Mutating a minibinder against a Pam3 gp18 domain protein

The target is a cyanophage baseplate Pam3 plug gp18 domain-containing protein from Acetobacter, possibly represented here by a single domain.

Target sequence: MSTSSSSSGGTADLVMIPLASTAAQMLRVTLSGQSIQIAVRQRSTGLYADFWLANTRLLSGVLCQDRTWLVRDEAIGLPGDFTFADTQGTQDPTYDGLGSRYLLLYRAGWT

Its site combines nonpolar side chains and exposed backbone on β-strands with several neighboring loops. The binder is a helical protein of 79 residues.

Starting design: MTKEERKARIKKIVAKLKELDPEGAERQKKVIKSVLNVQRPGDKAFKKARDKLFEKLENAKSAEEILKYQIEFVMEQNQ

All structures and binding effects described here are computed predictions, not measurements. Each mutant is compared with its parent, the best design so far, and mutations always lie in the binder.

1. Lys12Ala changes a helix 1 residue with no steady target contact, and Arg27Lys a helix 2 residue that grazes target Asp13 and Val15. The predicted verdict is neutral for binding, and the parent stays. Lys27 forms a salt bridge with target Asp13, and binder Arg9 meets target Gln88. An exposed ion pair may barely repay the cost of shedding water.

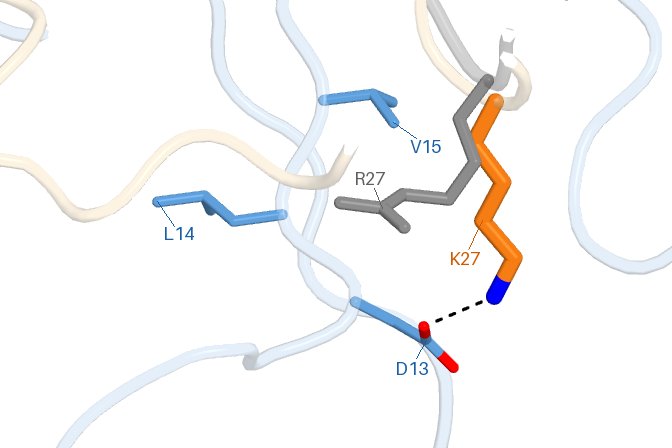
Arg27Lys, with the old side chain gray, the new one orange, and target Asp13, Leu14 and Val15 blue. Throughout, dashed lines are the polar contacts of just the one model drawn; a bond that most other predictions lack is treated as absent in the text.

2. Ser34Ala removes the hydroxyl from a helix 2 serine that rests against target Thr30 and hydrogen-bonds to its backbone. A large impairment is probable, and the mutation is dropped. The mutant cannot be placed reliably on the target, which suggests that this parent relies on the serine to hold its position.

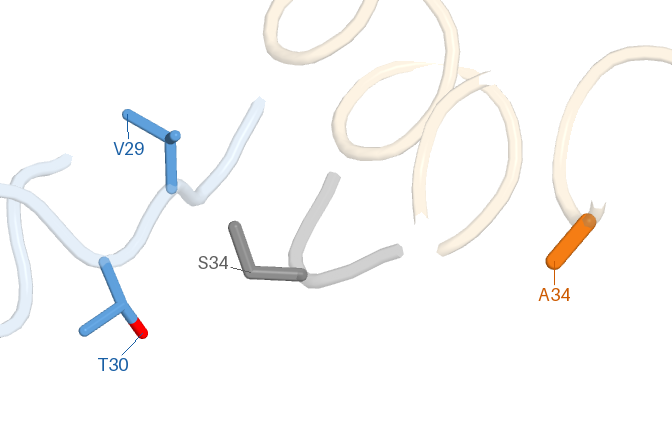
Ser34Ala, overlaid on the parent's pose, beside target Val29 and Thr30.

3. Ile13Tyr enlarges a helix 1 residue touching target Thr87 and Ser100, and Val35Tyr a helix 2 residue against target Pro18, Leu27 and Val29. In summary, the prediction is a large setback. No dependable binding arrangement emerges. An aromatic ring may be too bulky where a compact branched chain fits, though either mutation could be responsible.

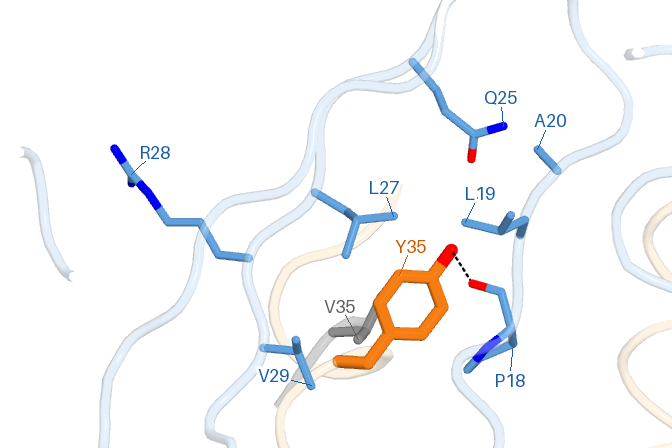
Val35Tyr among target Pro18, Leu27 and Val29.

4. Asp21Tyr alters a loop residue without a steady partner, while Gln70Leu alters a helix 4 residue lying against target Met16 and Pro18. The computed verdict is destabilizing for binding. The mutant's placement is uncertain, so contacts cannot say whether the added ring, the lost charge or the lost amide matters.

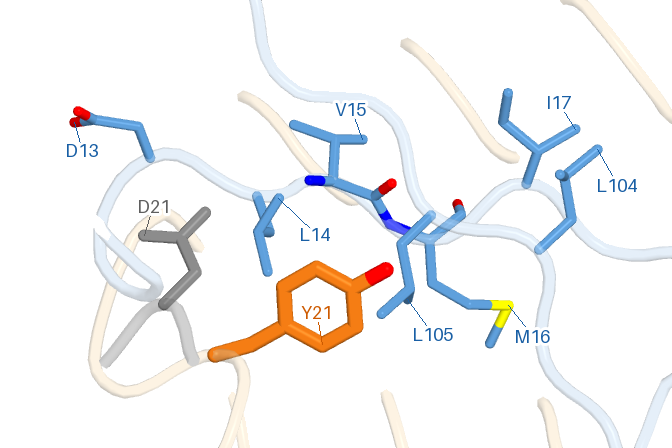
Asp21Tyr near target Leu14, Val15 and Met16.

5. Gln28Trp and Val31Glu both fall in helix 2. Gln28 touches target Val15 and Met16 and hydrogen-bonds to the latter's backbone, while Val31 meets target Val15 and Leu31. A severe impairment is probable. The model finds no convincing complex, plausibly because tryptophan cannot reproduce the amide's bond or because glutamate puts charge against a nonpolar surface.

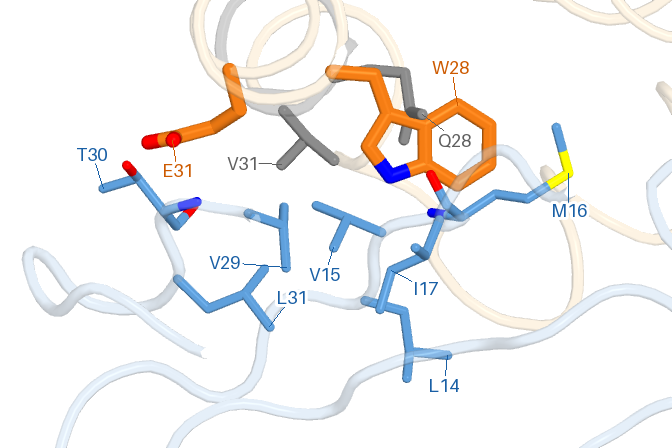
Gln28Trp and Val31Glu, overlaid on the parent's pose, with target Val15, Met16 and Leu31.

6. Val31Tyr replaces the same valine against target Val15 and Leu31, and Met75Lys a helix 4 methionine against target Ser100. The pair amounts to a large predicted setback. Placement is again unreliable. Both mutants at binder position 31 are consistent with a need for a small nonpolar residue, but neither isolates it.

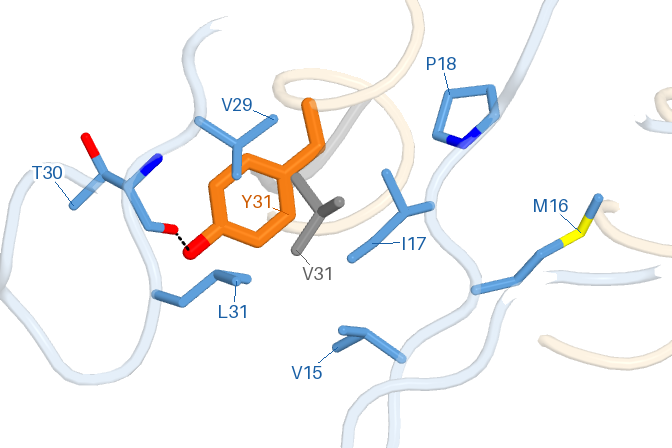
Val31Tyr facing target Val15, Ile17, Val29 and Leu31.

7. Lys12Ala, now alone, trims the helix 1 lysine that lacks a steady target partner. The modelled verdict is neutral for binding, and the starting design remains the parent. Alanine makes no lasting contact either, so the lysine's length and charge appear dispensable.

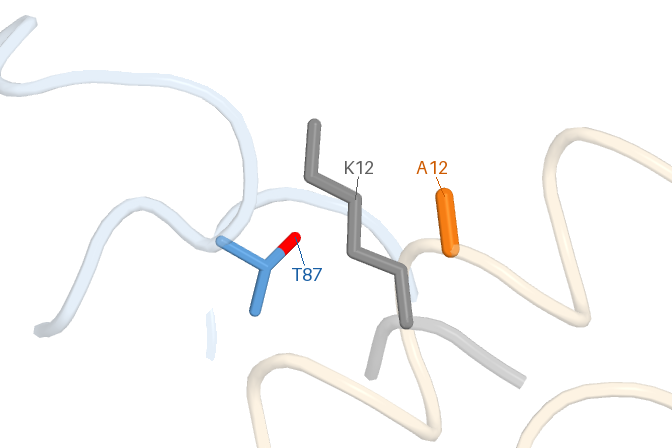
Lys12Ala shown with target Thr87.

8. Val38Gln changes a helix 2 residue that just reaches target Arg28, and Gln39Met the adjoining loop residue, which brushes target Leu27. An improvement is probable, and this mutant becomes the parent. Gln38 lies against target Leu27 and Arg28 and hydrogen-bonds to the Arg28 backbone, while Met39 covers target Pro18, Leu19 and Ala20. The binder shifts, bringing its Met1 to target Gln88 and its Arg9 to target Thr87 and Gln88, and its Ser34 gives up the bond to target Thr30. The new backbone bond and nonpolar cover may more than replace that anchor, although the two mutations' shares are unknown.

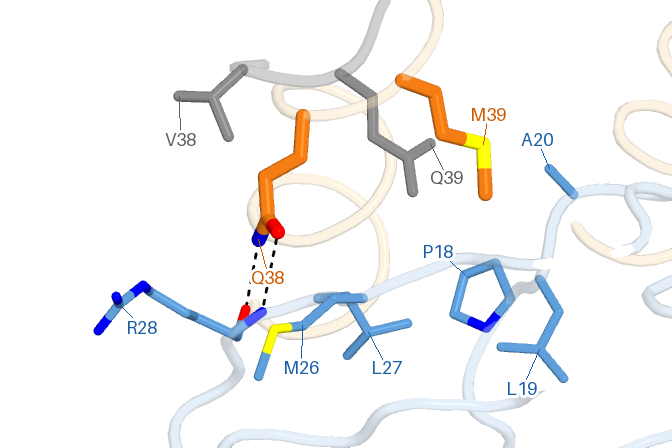
Val38Gln and Gln39Met with target Pro18, Leu19, Ala20, Leu27 and Arg28, the earlier binder overlaid on the mutant's pose.

9. Val74Met lengthens a helix 4 residue that sits against target Gly99. In summary, the prediction is an improvement, and the mutation is carried forward. Methionine keeps the same partner, and binder Ile10 loses a contact with target Thr87, so the contacts do not explain the gain. A flexible chain may simply fit more closely over the glycine's exposed backbone.

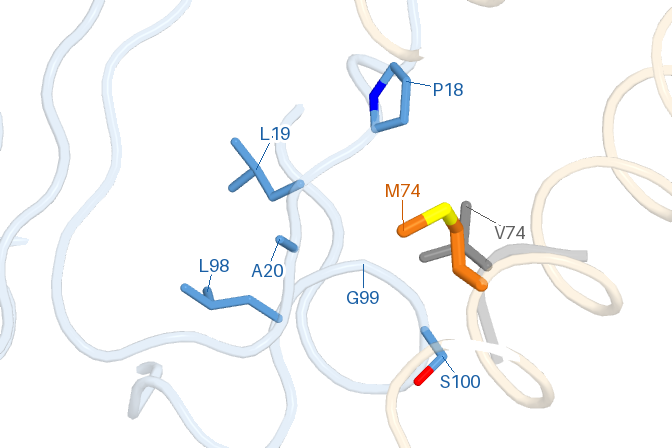
Val74Met beside target Pro18, Leu98, Gly99 and Ser100.

10. Lys7Glu reverses a helix 1 charge with no steady target contact, and Glu19Gly removes a side chain on that helix that skims target Thr11. The predicted verdict is neutral for binding, and neither is kept. Glu7 finds no partner and Gly19 only grazes target Thr11 and Ala12, so both positions seem peripheral.

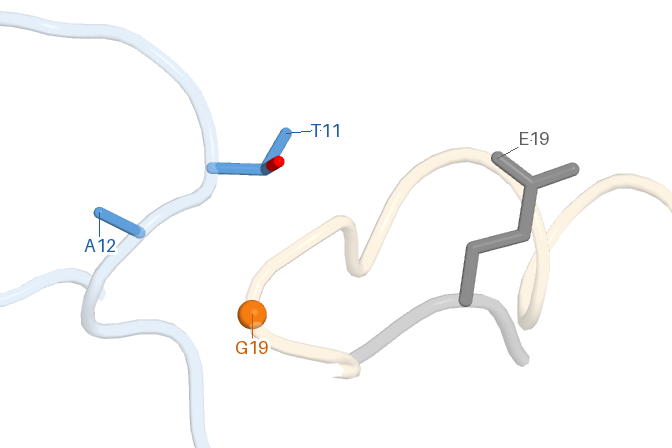
Glu19Gly near target Thr11 and Ala12, the parent overlaid on the mutant's pose.

11. Met1Tyr and Arg6Thr alter the amino terminus and helix 1, at positions with no steady target contact in this parent. An impairment is probable. Neither new residue engages the target consistently, and the contacts leave the loss unexplained.

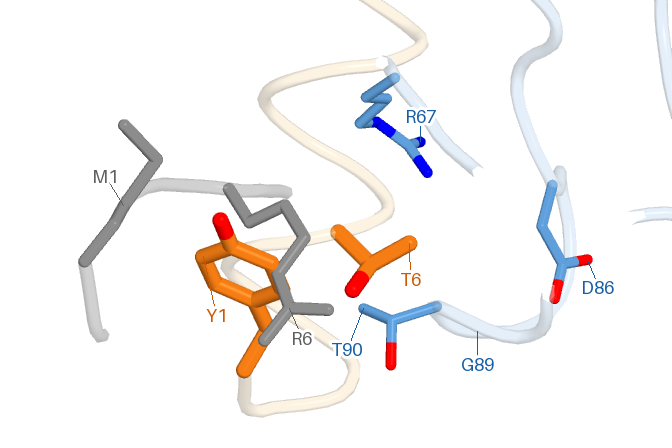
Met1Tyr and Arg6Thr with target Arg67, Asp86, Gly89 and Thr90, the parent overlaid on the mutant's pose.

12. Leu67Phe puts a ring in place of a helix 4 leucine touching target Met16. It amounts to a neutral change in the prediction and is not retained. Phenylalanine keeps that contact. Binder Arg6 and Ile10 reach target Gln88 and Thr87, respectively, while binder Leu17 leaves target Met16, so gains and losses may cancel.

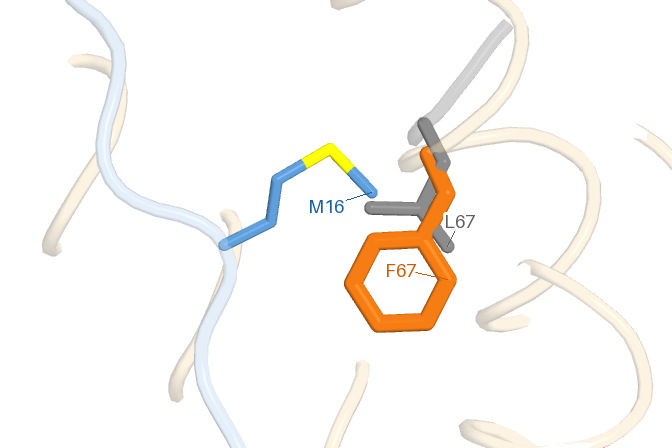
Leu67Phe beside target Met16.

13. Leu17Ile moves the branch point of a helix 1 side chain resting on target Leu14 and Met16. The computed verdict is neutral for binding, and leucine stays. Isoleucine meets the same residues, suggesting that this patch accepts either shape at equal nonpolar volume.

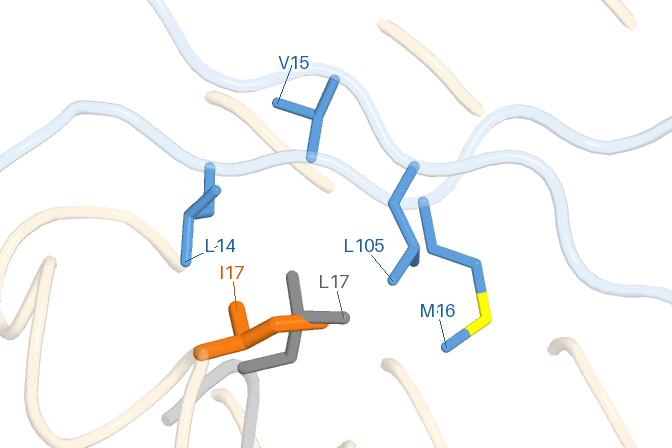
Leu17Ile with target Leu14, Val15, Met16 and Leu105.

14. Gln38Ala truncates the residue that touches target Leu27 and bonds to the backbone of target Arg28. Asn78Asp adds charge to a loop residue that touches target Ser21 and bonds to the backbone of target Leu98. A large impairment is probable. Ala38 has no steady contact, Asp78 bonds instead to target Ser21 and Ser100, and binder Leu17 loses target Met16. Forfeiting both backbone bonds is a likely cause, since neither replacement side chain ordinarily donates a hydrogen bond as an amide does.

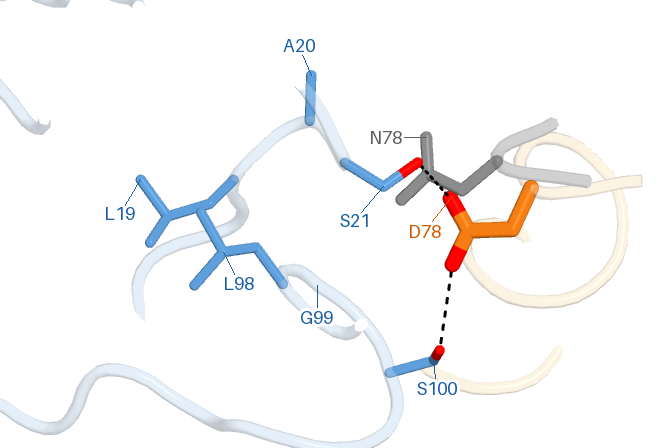
Asn78Asp among target Ser21, Leu98 and Ser100.

15. Arg27Lys returns, paired with Asn78Gln. In this parent Arg27 bonds to the backbone of target Ala12, forms a salt bridge with target Asp13 and touches target Val15, while Asn78 engages target Ser21 and Leu98. In summary, the prediction is a setback. Lys27 holds no steady contact, whereas Gln78 preserves the asparagine's contacts and adds a hydrogen bond to target Ser100. Binder Leu17 again loses target Met16. Suspicion falls on the lysine, tolerated earlier when arginine was scarcely engaged, but a cost from the longer glutamine cannot be excluded.

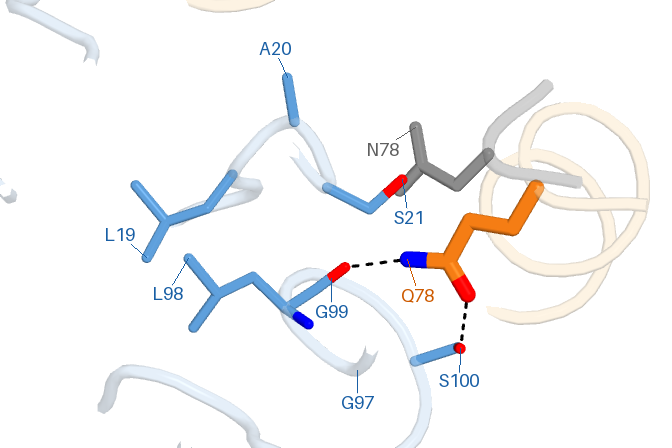
Asn78Gln beside target Ser21, Leu98 and Ser100.

16. Asp21Met replaces the loop aspartate, which now lightly touches target Ala12. The predicted verdict is destabilizing for binding. Met21 reaches target Leu14 and Val15, and binder Met74 gains target Pro18, but binder Leu17 and Leu67 lose target Met16 and binder Gln70 loses its bond to that residue's backbone. A larger, less polar residue here may displace better contacts, a reading also compatible with the mutant containing Asp21Tyr.

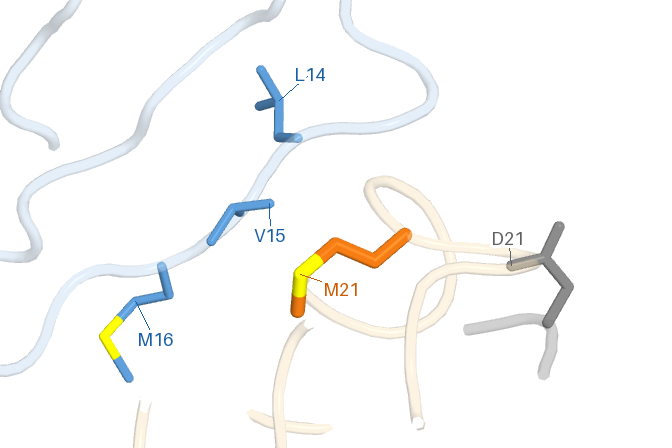
Asp21Met with target Leu14, Val15 and Met16, the parent overlaid on the mutant's pose.

The best design is mutant 9, which carries Val38Gln, Gln39Met and Val74Met. Its interface is modelled with confidence and is predicted to be far better than that of the starting design.

Final design: MTKEERKARIKKIVAKLKELDPEGAERQKKVIKSVLNQMRPGDKAFKKARDKLFEKLENAKSAEEILKYQIEFMMEQNQ

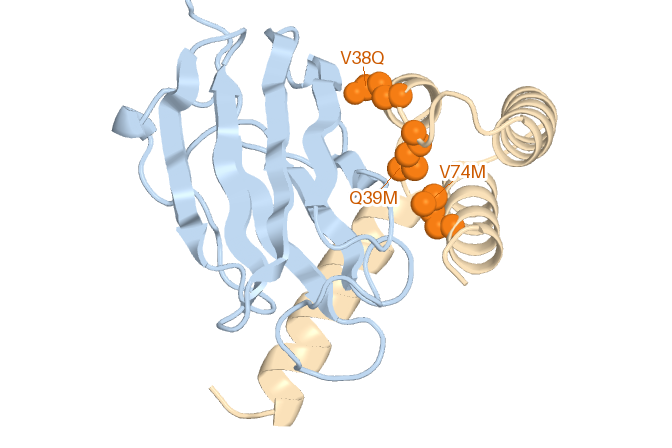
The final complex, with the target pale blue, the binder pale orange, and the side chains from Val38Gln, Gln39Met and Val74Met as orange spheres.

The predictions favor a nonpolar center secured by hydrogen bonds to the target's backbone. Binder Leu17, Leu67 and Ile71 surround target Met16, with isoleucine tolerated at 17 and phenylalanine at 67. Compact binder Val31 and Val35 cover target Val15, Ile17, Pro18, Leu27 and Val29, and methionines at binder positions 39, 74 and 75 lie against the loops. The backbone bonds come from binder Arg27 and from the amide-bearing Gln28, Gln38, Gln70 and Asn78.

The predictions disfavor methionine at binder position 21 and, in the starting pose, alanine at 34. On the evidence of paired mutations only, they also disfavor bulk or charge at 31, bulk at 35, and replacing the residues that bond to backbone. A new contact appears to be worth little when it costs those anchors or the enclosure of target Met16.